The target is a histidine-containing phosphotransfer protein from rosids.

Target sequence: MALPSLKAQLNNSVQSMFDEGMLDSQFAQIQALQDESNPNFIAEVITSFCTDAERIITELSKNMTQQNVNFSNLESCVHQLKGSSSSIGAQRLKLACADLQQAFDDQNKAGCLQALNIITREYFLLRGKFETLIQLEKRILAIEAKQQQQSSYHAAGSI

Starting binder sequence: SVLSQMSDLVILIIKLGAEKIHSRLKSGADAGEEIEEIIDELYEVAKANGYNLSKEEIVEIVEEEIAKIDAAEAQ

This is the structural model for those sequences.
């Protein structure tokens, strides 16, 4: 049946992300804020995170390739991305941000470039997984809404 | 306000935590432990994003958001 198969796919996708260390228990804590009154909650959180993360990574990439690097701005950007990653439970991305912070503190430009490359790769892997998760949730919610609507019609007609 | 000075992600999480607290209060169930757990989570989210807020300040922000929800539902 399509709905049980989709729910299993969603659960397997999330479990795979935990097993690979992409997500930590903070993601489960954020999911627990979801309520029947806001069934799109996790999709909204993920969308906000990705929008901010892409803006920050773009800024980091532009500044890191410039001749006159503004290190104060770069340090602020990586702190923001690390905080956002921690809040959503993006464990591997958070750790990559910490590596960039350490490279900044060490004034190790080669290390900064390497850490930024890892951040970028880890982000796009995470984004791909999040996009799959959101699409599965969207399909599940659409099917459940149609089943609820059809069930209401049949109940009314059966009296 | 303090909330408007935060990142969009943190604002969203705090608002959704406030919505969950409001829902539990509206149900009339004894939800004190659940509400405390939500406040603790919102505190940790704010702290992780560099906001130095006390739990009391988080409660004040949540109460303000709940008041907005109540006002919107009355209209």
């Amino acid at each position: 049946m399509a709905l049980p198969s989709l729910k299993a796919q969603l659960n397997n996708s999330v479990q795979s992300m935990f097993d690979e260390g992409m997500l930590d228990s903070q993601f489960a804590q954020i999911q627990a804020l979801q309520d029947e009154s806001n069934p799109n909650f996790i999709a909204e959180v993920i969308t906000s995170f990705c929008t901010d993360a892409e803006r920050i990574i773009t800024e980091l990439s532009k500044n890191m390739t410039q001749q006159n690097v503004n290190f104060s701005n770069l340090e602020s950007c990586v702190h923001q991305l690390k905080g956002s990653s921690s809040s959503i439970g993006a464990q591997r991305l958070k750790l990559a941000c910490a590596d960039l912070q350490q490279a900044f503190d060490d004034q190790n430009k080669a290390g900064c470039l390497q850490a930024l490359n890892i951040i970028t790769r880890e982000y796009f892997l995470l984004r791909g997984k999040f996009e799959t998760l959101i699409q599965l949730e969207k399909r599940i919610l659409a099917i459940e809404a149609k089943q609820q609507q059809q069930s209401s019609y049949h109940a009314a007609g059966s009296i | 306000s303090v909330l408007s000075q935060m990142s969009d992600l943190v604002i969203l999480i705090i608002k959704l935590g406030a919505e969950k607290i409001h829902s539990r209060l509206k149900s009339g169930a004894d939800a004190g432990e659940e509400i405390e757990e939500i406040i603790d989570e919102l505190y940790e989210v704010a702290k992780a994003n560099g906001y130095n807020l006390s739990k009391e300040e988080i409660v004040e922000i949540v109460e303000e958001e709940i008041a907005k929800i109540d006002a919107a539902e009355a209209q």

All structures and outcomes here are computed predictions, not laboratory measurements.

## Trial 1

Binder E41, on helix 2, hydrogen-bonds to target Q26. Is E41L likely to make the binder stickier toward the target?

Yes, it is predicted to be far stickier, and this variant becomes the current lead. The leucine nestles against target Q29, I30 and L33. Covering this largely greasy patch probably outweighs the lost hydrogen bond.

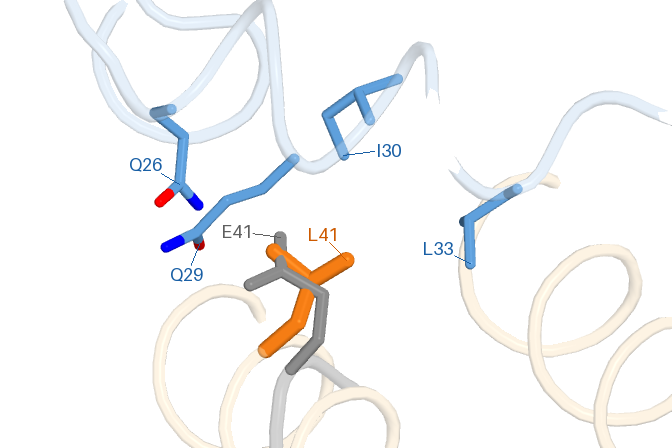
E41L beside target Q26, Q29, I30 and L33, with the old side chain gray, the new one orange and target residues blue. Here and below, any dashes link polar atoms that lie close in one sampled model; the description keeps to bonds found in a majority of the models.

## Trial 2

Binder L9 touches target F49, S84 and I88, binder K15 has no stable partner, and binder L41 covers target Q29, I30 and L33. Does L9I+K15Q+L41E retain, exceed or fall short of the current lead's binding?

It falls far short in the prediction. I9 shifts to target V45, F49 and S87, while E41 keeps only target L33. Putting a charge back on the greasy patch may well explain the loss, though the other changes could contribute.

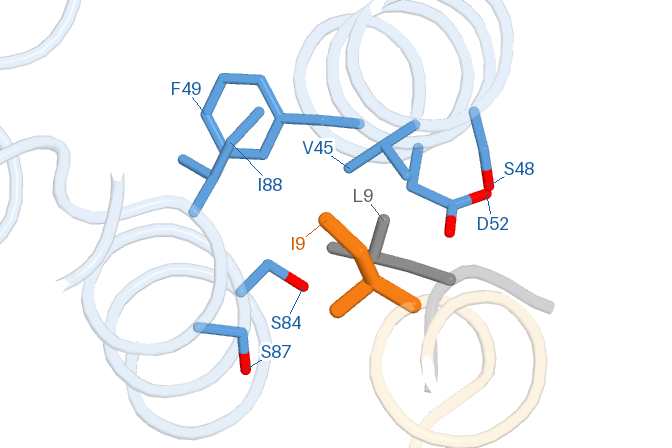
L9I among target V45, F49, S84, S87 and I88.

## Trial 3

How does L41T, replacing the leucine against target Q29, I30 and L33, alter the way the binder recognises the target?

Predicted recognition worsens. Threonine holds only target Q29, and is probably too short and polar to cover the hydrophobic residues beside it.

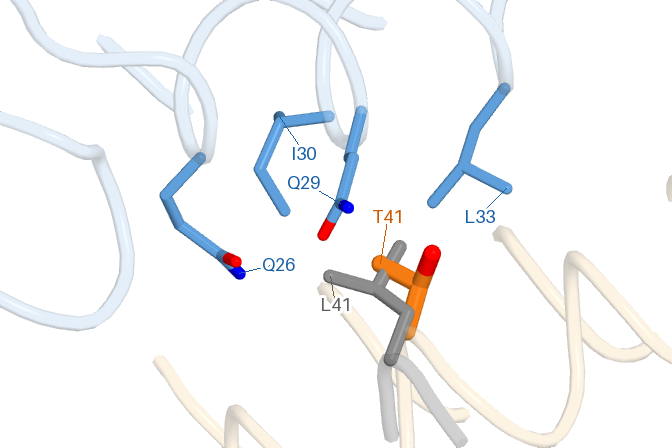
L41T with target Q26, Q29, I30 and L33.

## Trial 4

Binder S7 sits in a loop with no lasting target contact. Would you agree that S7R makes a better binder than the current lead?

Disagree; modelled binding is about equal, and S7 stays. The arginine forms a salt bridge with target D52 and hydrogen bonds with target S84 and the Q80 backbone. The cost of desolvating and ordering a flexible side chain may cancel these gains.

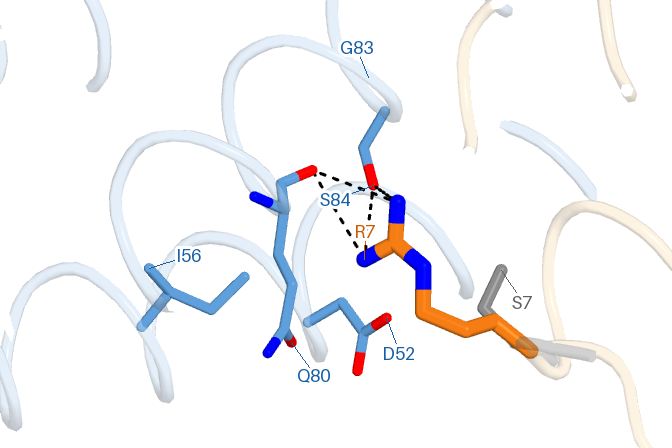
S7R near target D52, Q80 and S84.

## Trial 5

Binder D8 grazes target S48, binder K20 meets target L33 and the Q34 backbone, and binder L41 covers its patch. Is D8F+K20L+L41K likely to make the binder stickier?

No, it is expected to be far less sticky, and the binder shifts on the target. F8 still only grazes target S48, L20 touches target N38, and K41 reaches target L33 and the A32 backbone. A charge at binder position 41 is again a plausible cause, but is not isolated.

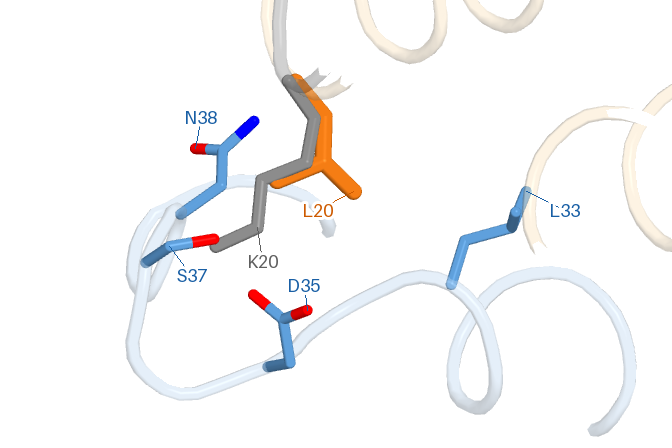
K20L near target L33, D35, S37 and N38, with the old binder laid onto the new pose.

## Trial 6

Binder L9 rests against target F49, S84 and I88, and binder I13 against target I30, while A67 on the binder's helix 3 has no regular partner. Does L9I+I13L+A67E retain, exceed or fall short of the current lead's binding?

Its computed binding falls short. I9 touches target V45 and F49, L13 adds target V45, and E67 stays unengaged. Binder L41 also loses target I30. Since leucine and isoleucine are isomers, side-chain shape may matter here as well as greasiness.

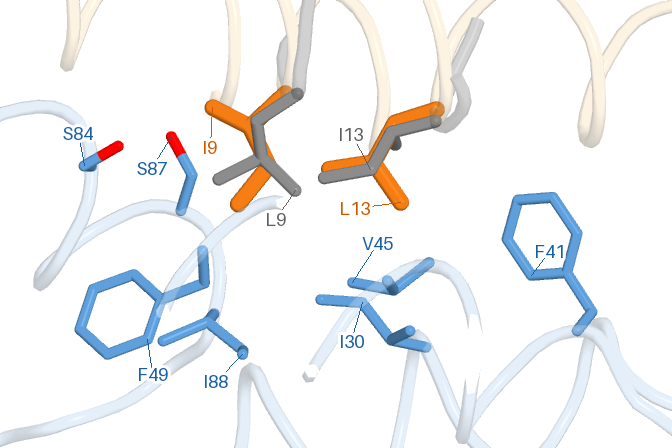
L9I+I13L among target I30, V45, F49, S84 and I88.

## Trial 7

Binder D8, early in helix 1, only brushes target S48. How does D8P alter recognition?

Recognition is predicted to be essentially unchanged, so D8 stays. Proline lightly brushes target S48 and D52. It often disrupts helices, but is probably tolerated this close to the start of one.

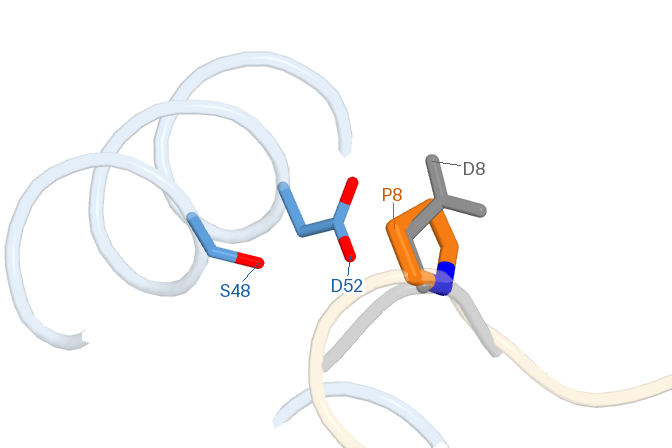
D8P beside target S48 and D52.

## Trial 8

Binder E44, on helix 2, makes no persistent target contact. Would you agree that the E44D variant binds better than the current lead?

Disagree; the two are predicted to be about equal, and the change is not kept. Aspartate likewise finds no partner and carries the same charge, so the target probably sees little difference.

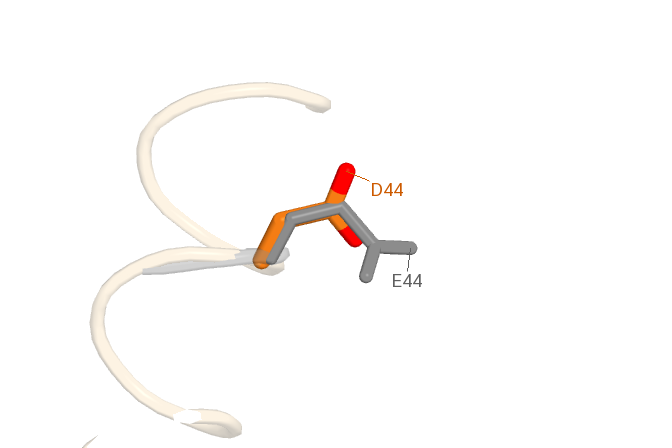
E44D, with no target residue close enough to be drawn.

## Trial 9

Binder L16 touches target L33, N38 and F41, binder L41 covers its patch, and binder V45 meets target S87. Is L16H+L41V+V45Q likely to make the binder stickier?

No, it is predicted to be less sticky. H16 adds a hydrogen bond to the target's L33 backbone, while Q45 bonds to target S87 and touches I30. However, V41 no longer reaches target I30, and the new polar bonds may not repay the poorer packing.

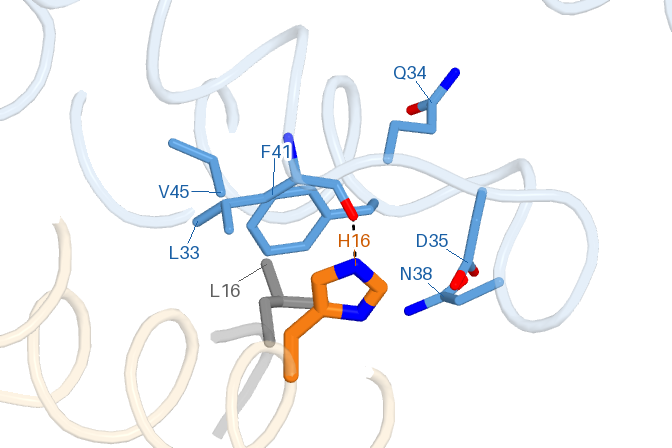
L16H near target L33, N38 and F41.

## Trial 10

Binder E19 skims target S37 and N38, binder L41 lies on target Q29, I30 and L33, and binder A48 skims target G83, S86 and S87. Does E19M+L41F+A48L retain, exceed or fall short of the current lead's binding?

It roughly retains the predicted binding, and the current lead stands. M19 settles against target S37 and N38, and L48 against target S86, with no net benefit. The binder's F41 keeps the leucine's partners, suggesting that another large hydrophobic residue can serve here.

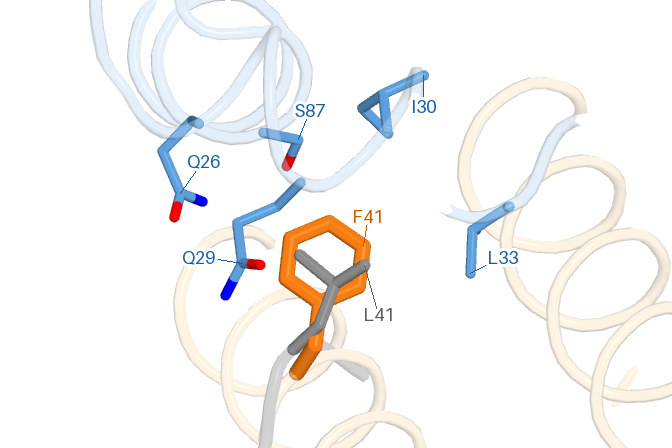
L41F against target Q29, I30 and L33.

## Trial 11

Binder L16 contacts target L33, N38 and F41, binder E19 skims target S37 and N38, and binder E44 is unengaged. How does L16R+E19R+E44D alter recognition?

Predicted recognition improves, and this variant becomes the current lead. R16 still lies against target L33 and F41, forms a salt bridge with target D35, and hydrogen-bonds to target S37 and the L33 backbone. R19 has no stable partner, and D44 just grazes target Q26. Added positive charge may suit the target's D35 loop, but no single change can take the credit.

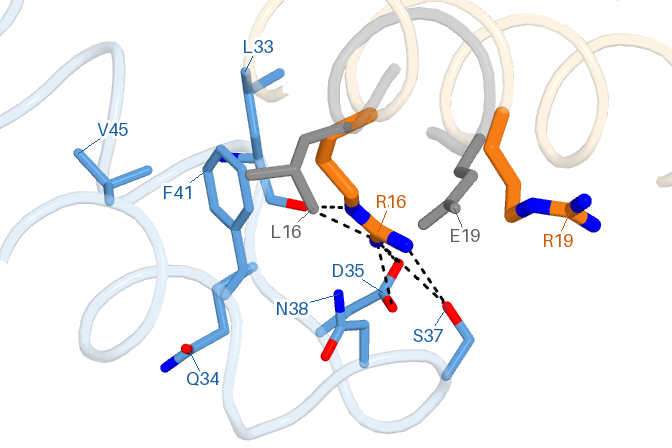
L16R+E19R near target L33, D35, S37, N38 and F41.

## Trial 12

Binder S7 still lacks a lasting target contact. Would you agree that S7R improves on the current lead in this new background?

Disagree; computed binding is about equal, and S7 remains. Arginine again engages target D52, Q80 and S84, while binder R16 rearranges its contacts. As before, the added polar bonds may merely replace bonds to water.

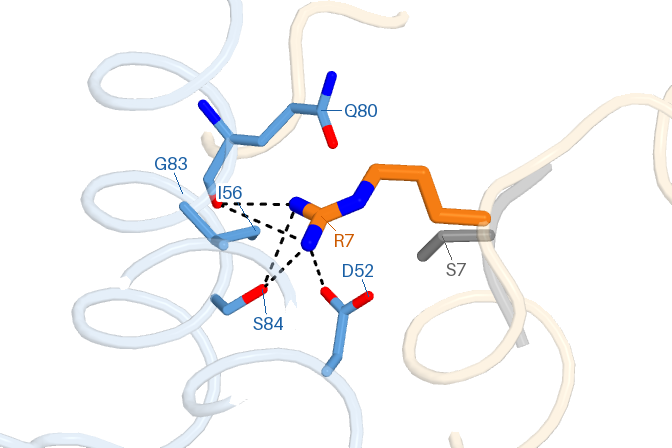
S7R beside target D52, Q80 and S84.

## Trial 13

In the current lead, binder D8 still makes only glancing contact with target S48. Is D8P likely to make this binder stickier?

No, predicted stickiness is about the same, and the change is set aside. Proline makes the same glancing contact, so this position probably contributes little.

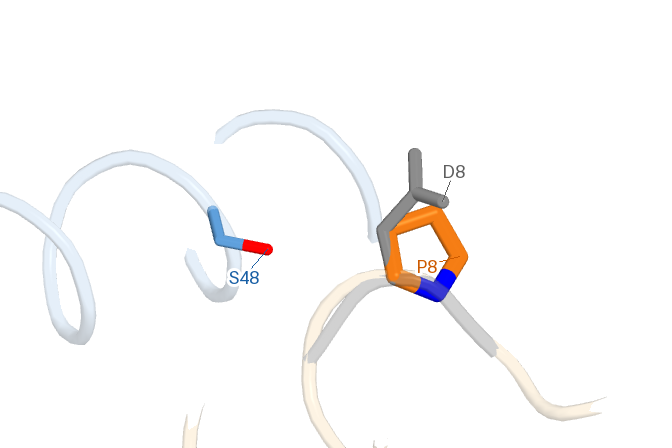
D8P next to target S48.

## Trial 14

Binder L41 covers target Q29, I30 and L33, binder V45 meets target S87, and binder A48 skims target G83, S86 and S87. Does L41N+V45Q+A48Q retain, exceed or fall short of the current lead's binding?

It is predicted to fall short. N41 hydrogen-bonds to target Q29 but loses I30, Q45 bonds to target S87, and Q48 touches target Q26. Together, the changes again suggest that polar bonds are a poor substitute for hydrophobic cover from helix 2.

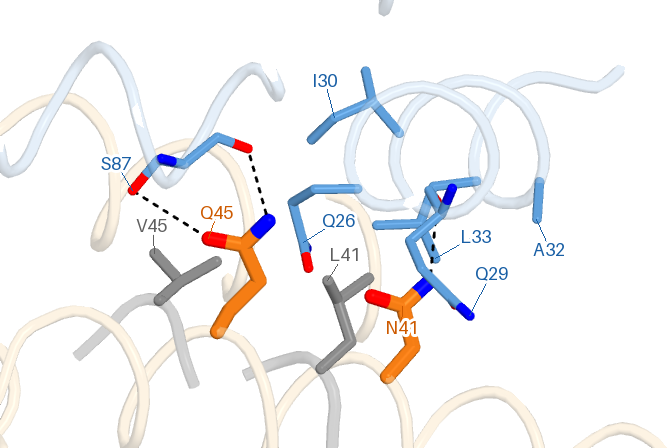
L41N+V45Q with target Q29, I30, L33 and S87.

## Trial 15

Binder L9 touches target V45, S84 and I88, while binder I13 and I38 touch target I30 and L33, respectively. How does L9I+I13V+I38L alter recognition?

Modelled recognition worsens. I9 rests only on target F49, V13 keeps target I30, and L38 scarcely reaches target L33. Binder L41 also loses target I30. Though conservative, the changes together appear to loosen a close fit.

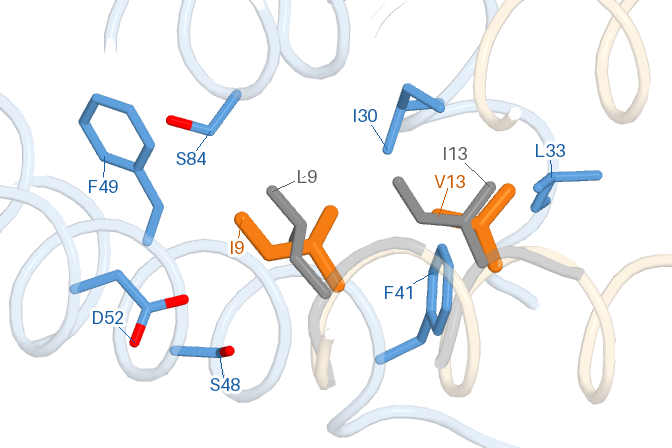
L9I+I13V among target I30, L33, F49 and S84.

## Trial 16

Binder R16 bonds to target D35, S37 and the L33 backbone, and leans on target L33 and F41. Would you agree that R16T makes a better binder than the current lead?

Disagree; predicted binding is about equal, and R16 stays. Threonine keeps only target F41, so the contacts do not explain the result. The arginine's polar network appears dispensable, which cautions against crediting it for the gain in trial 11.

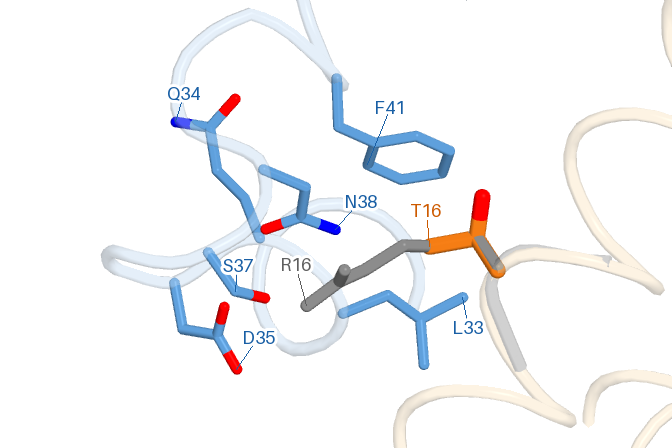
R16T near target L33, D35, S37 and F41.

## Trial 17

Binder L12 lies against target F41, E44 and V45, and binder I13 against target I30. Binder K20 touches target L33 and bonds to target D35 and the A32 backbone. Is L12K+I13M+K20W likely to make the binder stickier?

No, it is expected to be less sticky. K12 meets target E44 and S48, M13 keeps target I30, and W20 keeps only target L33. Lost hydrophobic contact at binder position 12, lost polar bonds at 20, or altered fit at 13 could each be responsible.

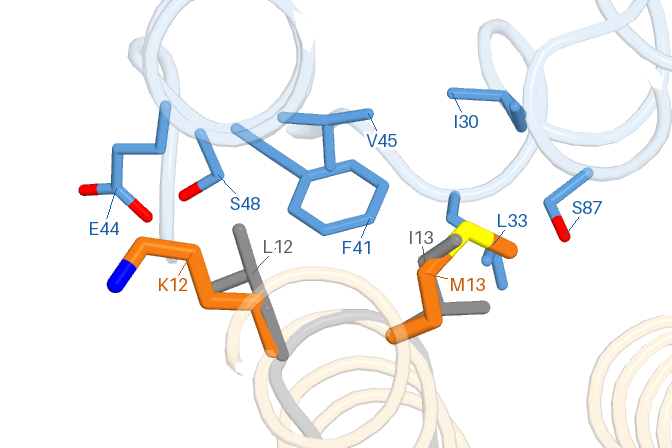
L12K+I13M among target I30, F41, E44, V45 and S48.

## Trial 18

Binder Q5 is an unengaged loop residue, binder L9 meets target V45, S84 and I88, and binder L41 covers its patch. Does Q5D+L9I+L41E retain, exceed or fall short of the current lead's binding?

Its predicted binding falls far short. D5 finds no partner, I9 trades target I88 for F49, and E41 keeps only target Q29. Given trial 1, the glutamate is probably the main cause.

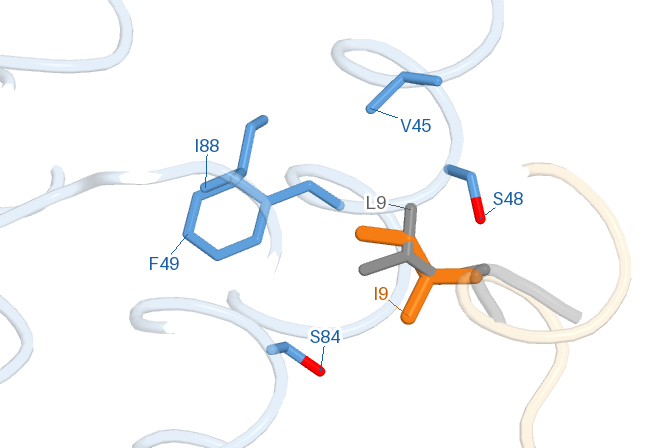
L9I beside target V45, F49, S84 and I88.

## What this target wants

The best design overall comes from trial 11. It carries L16R+E19R+E41L+E44D and is predicted to bind far better than the start.

Final binder sequence: SVLSQMSDLVILIIKRGARKIHSRLKSGADAGEEIEEIIDLLYDVAKANGYNLSKEEIVEIVEEEIAKIDAAEAQ

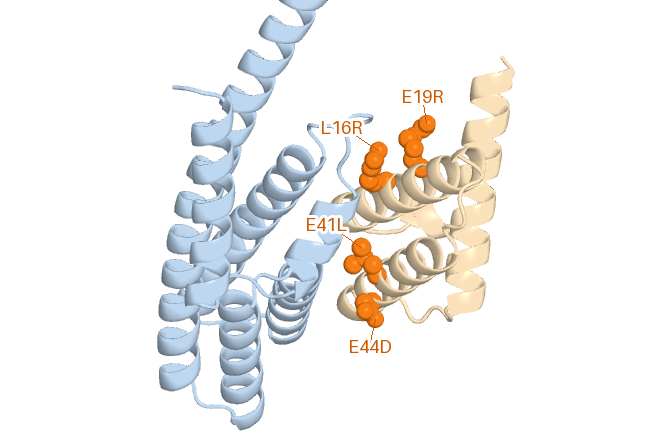
The final complex, with the target pale blue, the binder pale orange and side chains that differ from the start as orange spheres.

Above all, the predictions favor a large hydrophobic side chain at binder position 41, covering target Q29, I30 and L33. Leucine has the clearest support, and phenylalanine appears tolerated. Every variant with a charged, polar or smaller replacement there fares worse.

They also favor keeping the surrounding hydrophobic contacts: binder L9 against target V45, S84 and I88, binder L12 against target F41 and V45, and binder I13, I38 and V45 against target I30, L33 and S87, respectively. Reshaping these side chains or making them polar looks best avoided, although that evidence comes only from combined changes. Binder N49, which bonds to target S87, is never varied.

Near the target's D35 loop, the predictions favor a design with R16, R19 and K20 on the binder, though threonine does about as well at 16 and the other two are not tested alone. They show little to gain from the changes tried at binder positions 7, 8 and 44, even when a new salt bridge forms.